# An Antibody at the Helical Face of a Thiamine-Binding Domain

One aspartate stands out in this mostly helical site: an arginine, a tyrosine and a leucine of the starting antibody converge on it. It belongs to the target, a thiamine-binding protein domain-containing protein from Cyanobacteria bacterium HKST-UBA01. All structures and binding outcomes here are computed, not measured.

Target sequence: MKVIADISIVPMGAGPSVSKYVKIAHKILVDADLNARLCPYGTVVEGEYDDVAQAIKQAMQSVFDAGIQRVTMTIKMGARTDKEQTAQDKIDAVLKD

Starting antibody Fv: VH: EVQLQQSGAELVRPGASVKLSCTTSGFTFNRYSMHWVKQRPEQGLEWIGRLNLLLRTTKYDPKFQGKATITVDTSSNTAYLHLSSLTSEDTAVYYCDGEHLIRIITYWGPGTSVTVSS VL: DIVMTQSPSSLTVTTGEKVTMTCKSSQSDYISDFLENFLTWYQQKPGQSPKLLIYWASERFSGVPDRFTGSGSGTDFTLSISGVQAEDLAVYYCQNYFNAIPTFGAGTKLELK

A model of the two together, with the target as the first chain:
Amino acid sequence: MKVIADISIVPMGAGPSVSKYVKIAHKILVDADLNARLCPYGTVVEGEYDDVAQAIKQAMQSVFDAGIQRVTMTIKMGARTDKEQTAQDKIDAVLKD
Amino acid sequence: EVQLQQSGAELVRPGASVKLSCTTSGFTFNRYSMHWVKQRPEQGLEWIGRLNLLLRTTKYDPKFQGKATITVDTSSNTAYLHLSSLTSEDTAVYYCDGEHLIRIITYWGPGTSVTVSS
Amino acid sequence: DIVMTQSPSSLTVTTGEKVTMTCKSSQSDYISDFLENFLTWYQQKPGQSPKLLIYWASERFSGVPDRFTGSGSGTDFTLSISGVQAEDLAVYYCQNYFNAIPTFGAGTKLELK
């Protein structure tokens, strides 16, 4: 099942170093080959559900490995079965008007 | 403590293949990538490629596409580098490497010397 | 295609001196640079494997003496050694990992008089 997901991670207790941990999480999503795109509040990815889910798990774990003890994630995820649609296709559909 | 042990020196003829091994302890194969790096005599370091089991991704420098194959056996905590169609340009020390954080190559094995000689 | 340029190629110094060497990247991708300072420094002593000194441009790895200081951002990075000691005889490599492919510099060889 192919999904498009917007992933936001908030490391609790990071103080002024929040961007460092956001960078760690984003690089995991990039290295997972999910067509990752940085946005103001998170990272958009697309791919098979199992691949996306595994990358989300690894992104969270990598923030813990870097010394953070608590993480909050917000994930907006969608899928459709009537046709294939990329993240760019969703943007293009809005822009055509 | 992370420890990497590499297989012993290889003396091989041109055209042959060789399979190098790197046995690890204390390293988390299913979380971070294993890398291989080449160093020819009196030359710098060349990255060959990496494998990440958790993300199910493999990446190679284009120069090593078709030359090198990286595999991992998690039951024995061993990474492998297979080199095919050896030439004198493949004479080098080959390091296996592990990350401690994403994209930070941290742990280096002792290196395996490969000599390709006619 | 990223090229990492290290300067100088070699240095000869006396123990106790301060040493500075540089590493420059040929490329600065806006998205990659914004998200990451994954510039890394390695030390390779004669006959030994490389060892991690500095990661994230300025973070010393565990056990690295504080005489080693990394700095810089974007395309320009510096490694400094305050009060060089005999055991610092090595080749020093920088490495970027901004893209999916890590790239090493050619190294700076540190020699003692």
């Amino acid at each position: 099942m192919k999904v498009i997901a917007d992933i936001s991670i908030v490391p609790m207790g990071a103080g002024p170093s929040v961007s460092k941990y956001v960078k760690i999480a984003h690089k995991i999503l990039v290295d997972a080959d999910l067509n990752a795109r940085l946005c103001p509040y998170g990272t958009v990815v697309e791919g098979e559900y199992d691949d996306v889910a595994q990358a989300i798990k690894q992104a969270m774990q990598s923030v813990f490995d870097a010394g953070i003890q608590r993480v909050t994630m917000t994930i907006k995820m969608g899928a459709r079965t009537d046709k294939e649609q990329t993240a760019q296709d969703k943007i293009d559909a809005v822009l055509k008007d | 403590e992370v420890q990497l042990q590499q297989s012993g020196a290889e003396l091989v003829r041109p055209g042959a293949s060789v399979k190098l091994s790197c046995t690890t302890s204390g390293f988390t194969f299913n979380r971070y990538s294993m890398h291989w790096v080449k160093q020819r005599p009196e030359q710098g370091l060349e990255w060959i490629g990496r494998l990440n089991l958790l993300l199910r991704t493999t990446k190679y420098d284009p120069k090593f596409q078709g030359k090198a194959t990286i595999t991992v056996d998690t039951s024995s905590n061993t990474a492998y580098l297979h080199l095919s169609s050896l030439t004198s340009e493949d004479t080098a020390v080959y390091y296996c490497d592990g990350e401690h954080l994403i994209r930070i190559i941290t742990y280096w094995g002792p290196g395996t010397s490969v000599t390709v000689s006619s | 295609d990223i090229v990492m340029t290290q300067s100088p190629s070699s240095l000869t110094v006396t123990t106790g001196e301060k040493v500075t060497m540089t590493c420059k990247s040929s490329q600065s991708d806006y998205i990659s640079d914004f998200l990451e300072n994954f510039l890394t420094w390695y030390q390779q002593k004669p006959g030994q494997s490389p060892k991690l000194l500095i990661y994230w441009a300025s973070e010393r790895f565990s056990g690295v003496p504080d005489r080693f200081t990394g700095s810089g951002s974007g395309t320009d990075f510096t490694l400094s050694i305050s009060g060089v000691q005999a055991e610092d005889l090595a080749v020093y490599y920088c490495q970027n990992y901004f893209n999916a492919i890590p790239t090493f510099g050619a190294g700076t060889k540190l020699e003692l008089k």

Numbering is sequential along each chain. The aspartate is target D65, and elsewhere the site offers hydrophobic I24 and I28, acidic D31, and basic K23 and K27. Each mutant is made from and compared with the running best, initially the starting design.

## CDR-H2 and CDR-H1

Problem: What does T to N at heavy-chain position 57, in CDR-H2, do?

Solution: Predicted binding is about the same, and the running best stays. T57 rests against target A32, whereas N57 hydrogen-bonds to the backbone of target D31. The trade of packing for a polar contact appears even.

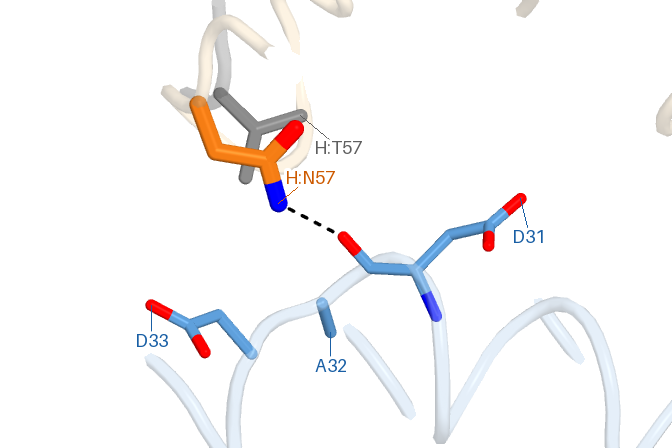
Heavy-chain T (gray) to N (orange) at position 57, with target D31, A32 and D33 in blue. Each close-up shows one of several predicted models, with close polar atoms joined by dashes; the text follows the consensus of the predictions, so the two can differ.

Problem: How does the heavy chain take Y to Q at position 32, in CDR-H1, with L to N at position 55, in CDR-H2?

Solution: The mutant ranks far worse. Y32 had hydrogen-bonded to target D65, and L55 had nestled among target D31, A32, A55 and Q58. The new complex cannot be placed reliably, so lost packing is only a plausible cause.

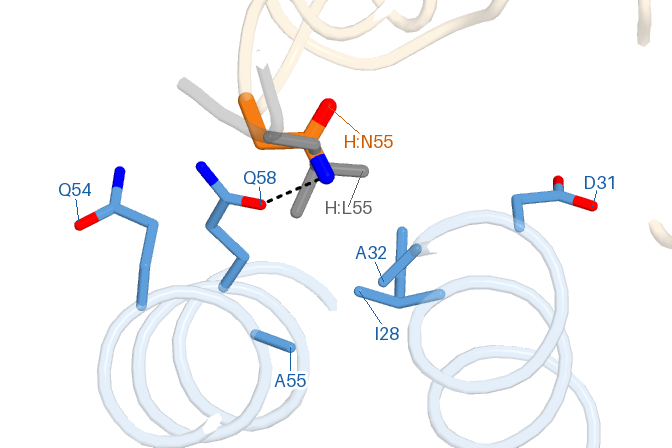
Heavy-chain L to N at position 55, with target I28, A32, A55 and Q58.

Problem: What about Y to K at heavy-chain position 32 alone?

Solution: Predicted binding is far weaker, with no dependable pose. Lysine might seem a natural partner for target D65, but charge apparently cannot replace a ring that lies against the aspartate while presenting a hydroxyl.

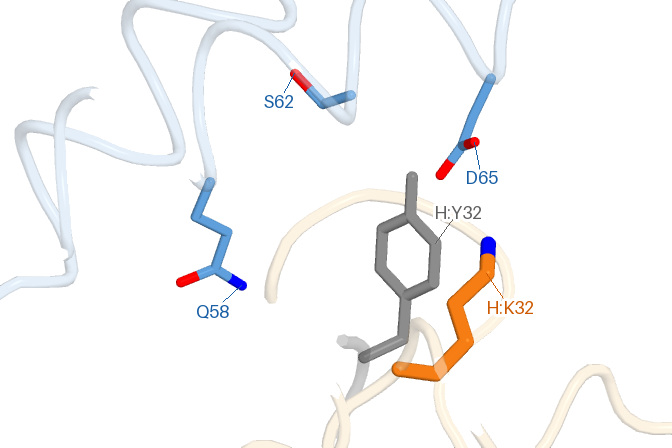
Heavy-chain Y to K at position 32, with target Q58, S62 and D65.

## CDR-L1 and the heavy-chain arginines

Problem: What follows from R to N at heavy-chain position 31, in CDR-H1, with L to Y at light-chain position 35, in CDR-L1?

Solution: The calculation disfavors the pair. R31 had formed a salt bridge with target D65 and leaned on Q61, while L35 only grazed target H26. Losing the charge may matter, but no trustworthy pose emerges to check this.

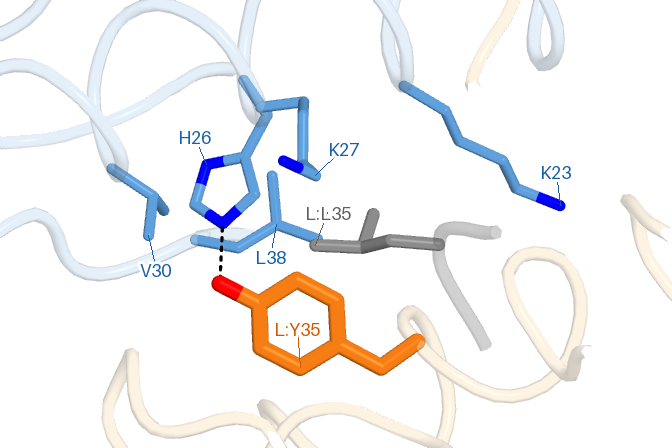
Light-chain L to Y at position 35, with target K23, H26 and K27.

Problem: Where does R to Y at heavy-chain position 50, in CDR-H2, with L to F at light-chain position 35 rank?

Solution: It ranks lower. R50 had only brushed target D31, as L35 had target H26. Such faint contacts, and an uncertain mutant pose, leave the drop unexplained.

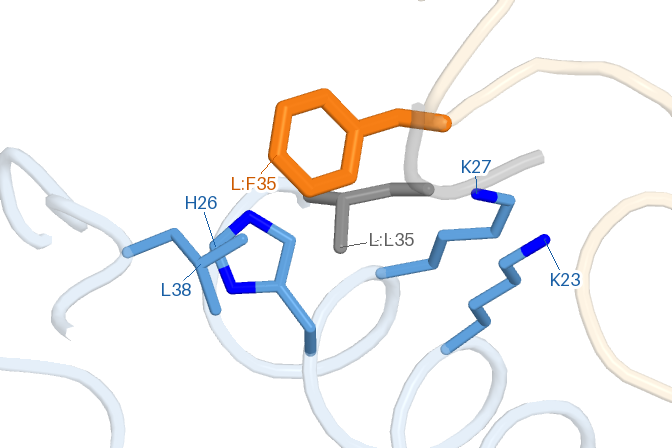
Light-chain L to F at position 35, with target K23, H26, K27 and L38.

Problem: And R to K at heavy-chain position 50 with L to I at light-chain position 35?

Solution: The ranking is essentially unchanged, so the starting design remains the running best. K50 forms a salt bridge with target D31, and I35 skims target K23. Heavy-chain Y32 gains a hydrogen bond to target S62, and light-chain D33 pairs with target K27. Added polar contacts need not pay, perhaps because they displace water.

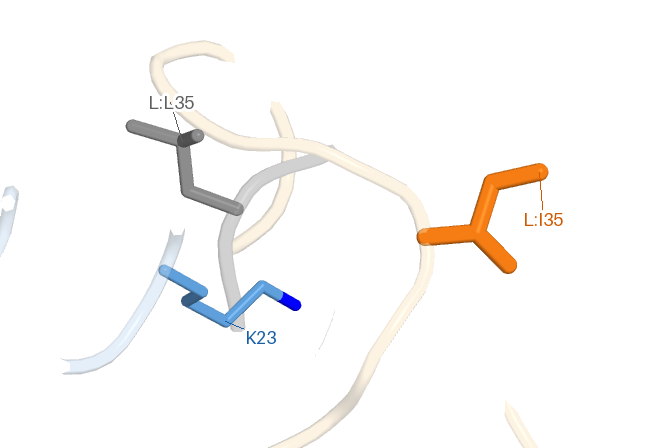
Light-chain L to I at position 35 near target K23, with the old binder laid onto the new pose.

## CDR-H2 and CDR-L1 around target D31

Problem: What is the effect of L to F at heavy-chain position 55 with I to E at light-chain position 31, in CDR-L1?

Solution: Predicted binding is stronger, and both mutations enter the running best. F55 keeps the leucine's contacts and also reaches target I28 and Q54. Heavy-chain Y32 now meets target I28, and heavy-chain T57 bonds to the target D31 backbone. Light-chain residue 31 makes no lasting contact in either form, so fuller packing by the ring is the likelier cause, though it is not isolated.

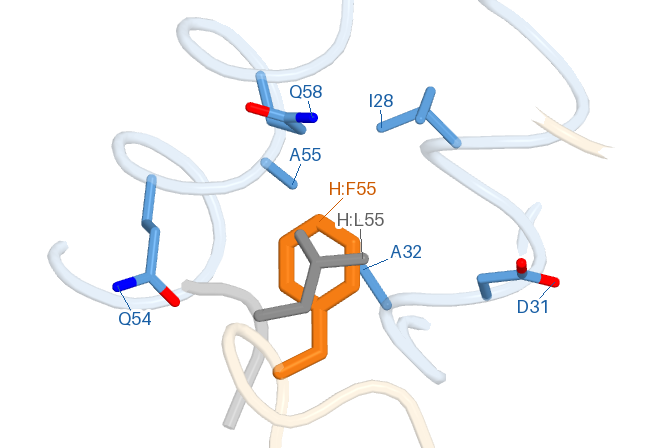
Heavy-chain L to F at position 55, with target I28, A32, Q54 and Q58.

Problem: What happens with F to L at heavy-chain position 55 and F to L at light-chain position 34, in CDR-L1?

Solution: This mutant ranks worse. L55 no longer reaches target I28 or Q54, and the contacts just gained by heavy-chain Y32 and T57 vanish. Light-chain L34 scarcely meets target K23, where F34 had rested. Either ring, or both, may matter.

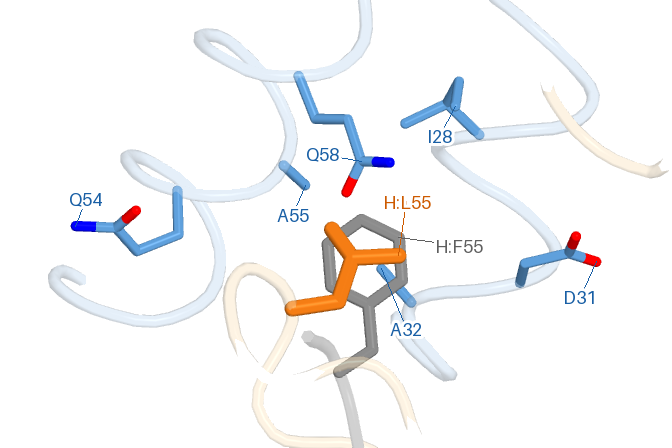
Heavy-chain F to L at position 55, with target I28, A32, Q54 and Q58.

Problem: How does R to K at heavy-chain position 50 fare with E to D at light-chain position 36, in CDR-L1?

Solution: The pair is expected to reduce affinity. R50 forms a salt bridge with target D31 in the running best, and K50 keeps it; neither E36 nor D36 engages steadily. Heavy-chain Y32, F55 and T57 lose their contacts with target I28, Q54 and D31, respectively. These losses may outweigh gains such as a salt bridge from heavy-chain R56 to target D51.

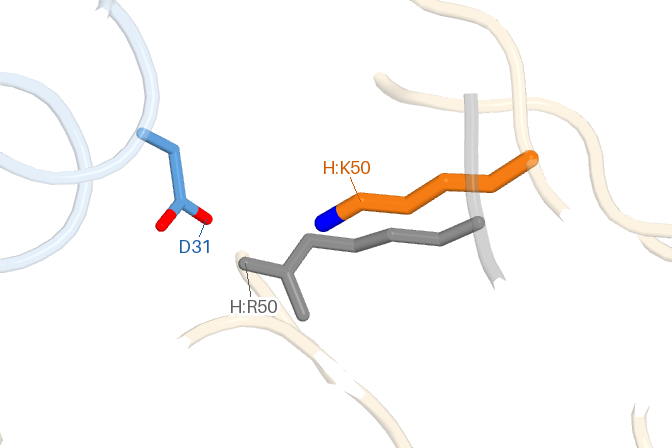
Heavy-chain R to K at position 50, with target D31.

Problem: What if E to D at light-chain position 36 accompanies T to N at heavy-chain position 57?

Solution: The mutant ranks higher and becomes the running best. N57 keeps the hydrogen bond to the target D31 backbone and adds one to target D33, while D36 now forms a salt bridge with target K27. Each mutation has appeared before without a gain, so the benefit seems to depend on their combination or surroundings.

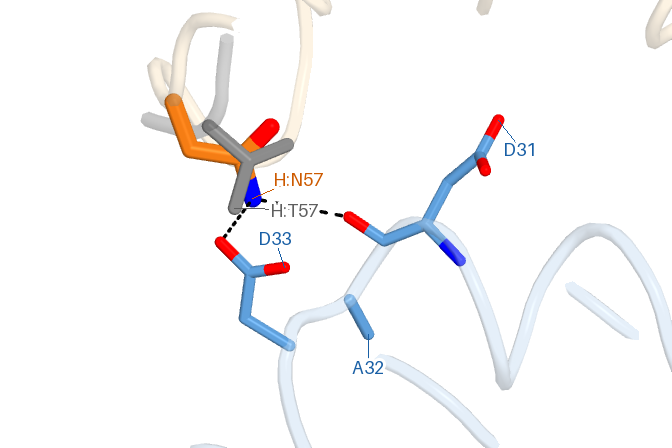
Heavy-chain T to N at position 57, with target D31, A32 and D33.

Problem: Within light-chain CDR-L1, what comes of D to L at position 33 and L to F at position 35?

Solution: Predicted binding weakens. Light-chain residue 33 has no stable contact before or after. F35 retains a backbone hydrogen bond to target K23 and adds packing against S19, V22, K23 and L38, while light-chain E31 pairs with target K27. These richer contacts do not explain the result.

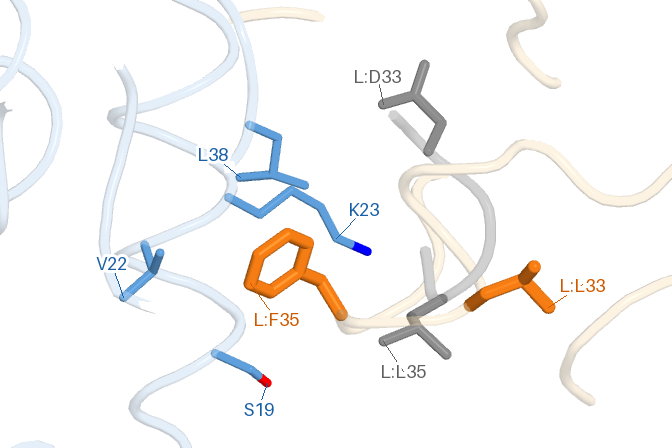
Light-chain L to F at position 35 and D to L at position 33, with target S19, V22, K23 and L38 and the old binder laid onto the new pose.

## CDR-H3 and CDR-H1 across the helices

Problem: How does the heavy chain respond to Y to F at position 32 with R to F at position 103, in CDR-H3?

Solution: The calculation strongly disfavors this mutant. Lacking the hydroxyl, F32 loses the hydrogen bond to target D65 and hardly reaches it. F103 lies against target I24 and K27 but gives up the salt bridge with D31. Heavy-chain L101 also leaves target D65 and A66. Hydrophobic contact seems a poor substitute for the lost polar bonds.

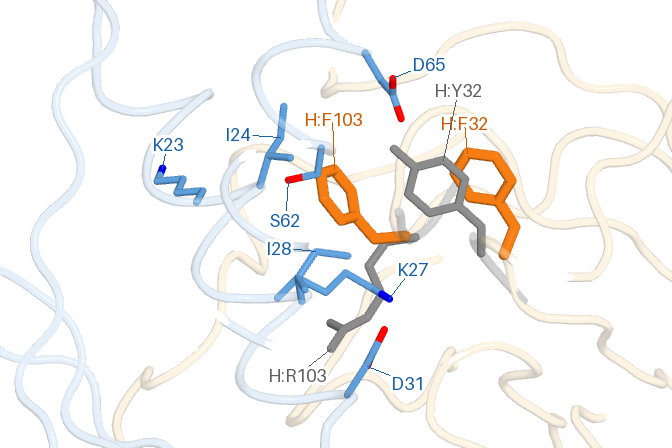
Heavy-chain R to F at position 103 and Y to F at position 32, with target I24, K27, D31 and D65.

Problem: What do R to N at heavy-chain position 50 and L to V at heavy-chain position 101, in CDR-H3, do together?

Solution: They are expected to reduce affinity greatly. N50 loses the salt bridge with target D31, and V101 only grazes target D65, where L101 had covered D65 and A66. Heavy-chain R31 also loses contacts with target Q58 and Q61. Both replacements may be too short, but their shares cannot be separated.

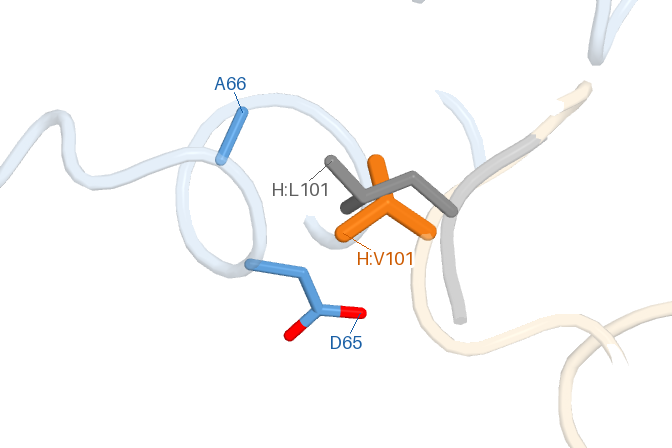
Heavy-chain L to V at position 101, with target D65 and A66.

Problem: Where does Y to S at heavy-chain position 32 with D to N at light-chain position 36 land?

Solution: It ranks far lower. Y32 had touched target I28, S62 and D65, whereas S32 holds nothing steadily. Neutral N36 trades the salt bridge with target K27 for contact with K23. The lysine mutant makes losing the tyrosine a likely cause, though the lost charge may contribute.

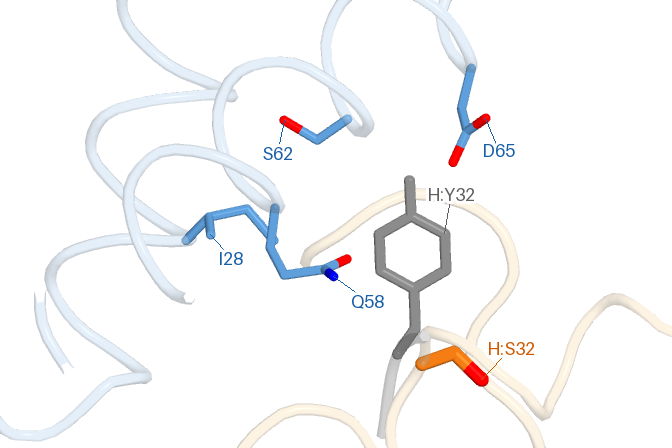
Heavy-chain Y to S at position 32, with target I28, S62 and D65.

Problem: What does I to V at heavy-chain position 102, in CDR-H3, change?

Solution: It is expected to enhance affinity and joins the running best. Valine sits against target I24 and I28 as isoleucine did, while heavy-chain Y32 loses contact with I28. The smaller side chain may fit more easily, but the contacts show no clear cause.

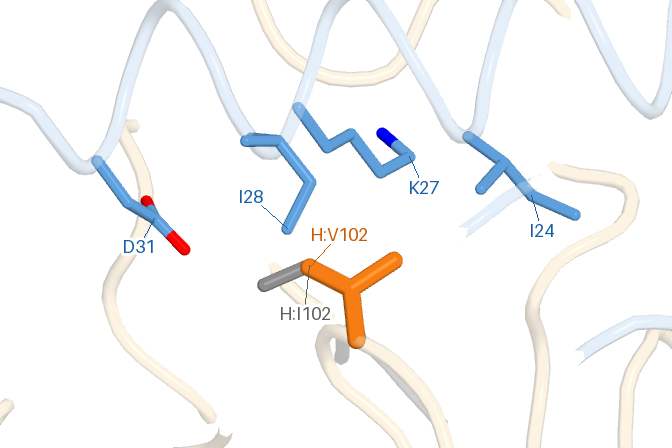
Heavy-chain I to V at position 102, with target I24, K27, I28 and D31.

Problem: How does R to D at heavy-chain position 103 fare?

Solution: Predicted binding is weaker. R103 lies near the like-charged target K27, but also packs against it and pairs with target D31. D103 makes no steady contact, and the pose shifts: heavy-chain E99 pairs with target K27, while heavy-chain R31 and Y32 lose contacts. The arginine's interactions apparently outweigh its repulsion.

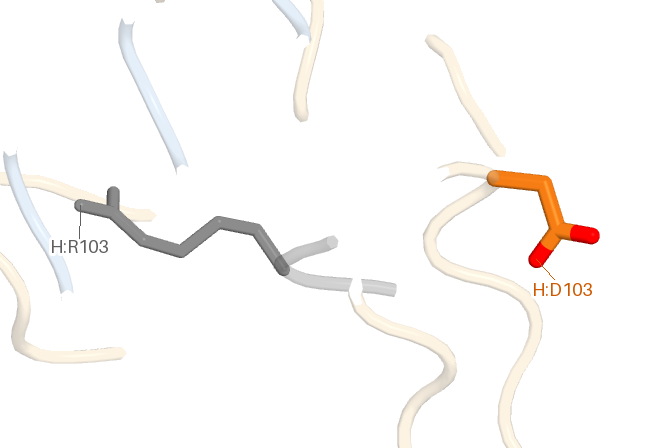
Heavy-chain R to D at position 103, with the old binder laid onto the new pose and no target residue near enough to draw.

Problem: What results from Y to D at position 32 and N to D at position 57 of the heavy chain?

Solution: The mutant ranks far worse and is set aside. Y32 had hydrogen-bonded to target D65, and N57 to target D33 and the D31 backbone. Both mutations would put acid beside acid, but without a reliable pose, repulsion remains an inference.

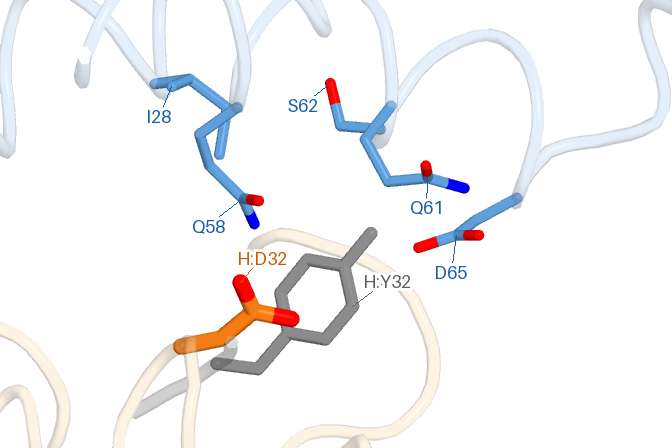
Heavy-chain Y to D at position 32, laid onto the earlier design's pose, with target Q58, S62 and D65.

## The whole interface

The overall best design carries heavy-chain L to F at position 55, T to N at position 57 and I to V at position 102, plus light-chain I to E at position 31 and E to D at position 36. It ranks far better than the start, and its interface is predicted with confidence.

Final sequence: VH: EVQLQQSGAELVRPGASVKLSCTTSGFTFNRYSMHWVKQRPEQGLEWIGRLNLLFRNTKYDPKFQGKATITVDTSSNTAYLHLSSLTSEDTAVYYCDGEHLVRIITYWGPGTSVTVSS VL: DIVMTQSPSSLTVTTGEKVTMTCKSSQSDYESDFLDNFLTWYQQKPGQSPKLLIYWASERFSGVPDRFTGSGSGTDFTLSISGVQAEDLAVYYCQNYFNAIPTFGAGTKLELK

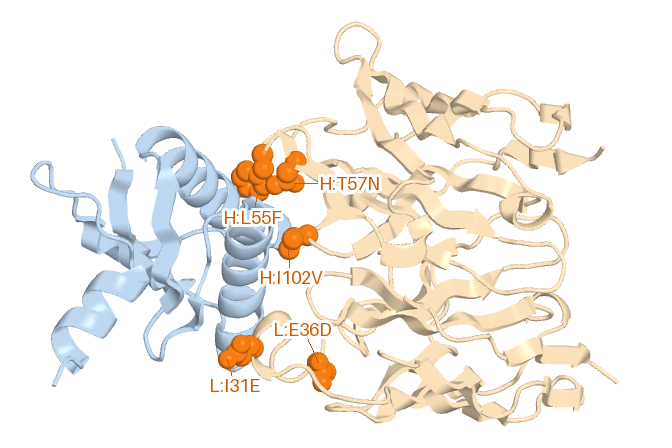
The final complex, with the target pale blue, the binder pale orange and the mutated side chains as orange spheres.

Around target D65, the predictions favor heavy-chain Y32 for its ring and hydroxyl, supported by positively charged R31 and hydrophobic L101. Around target D31, they favor heavy-chain arginines at positions 50 and 103, an aromatic ring at 55 and a neutral hydrogen-bonding side chain at 57. Against target I24 and I28, they prefer valine to isoleucine at heavy-chain position 102.

On the light chain, the favored design lays aromatic F34, F38 and W56 along the helix bearing target K23 and I24, and offers a CDR-L1 acid to target K27. In the final model that acid is light-chain D33.

The calculation disfavors replacing heavy-chain Y32, placing acids opposite the target's aspartates, shortening heavy-chain L101 and putting aromatic rings at light-chain position 35. The preferences at heavy-chain positions 32, 102 and 103 have support from single mutations; those drawn from paired mutations are less certain.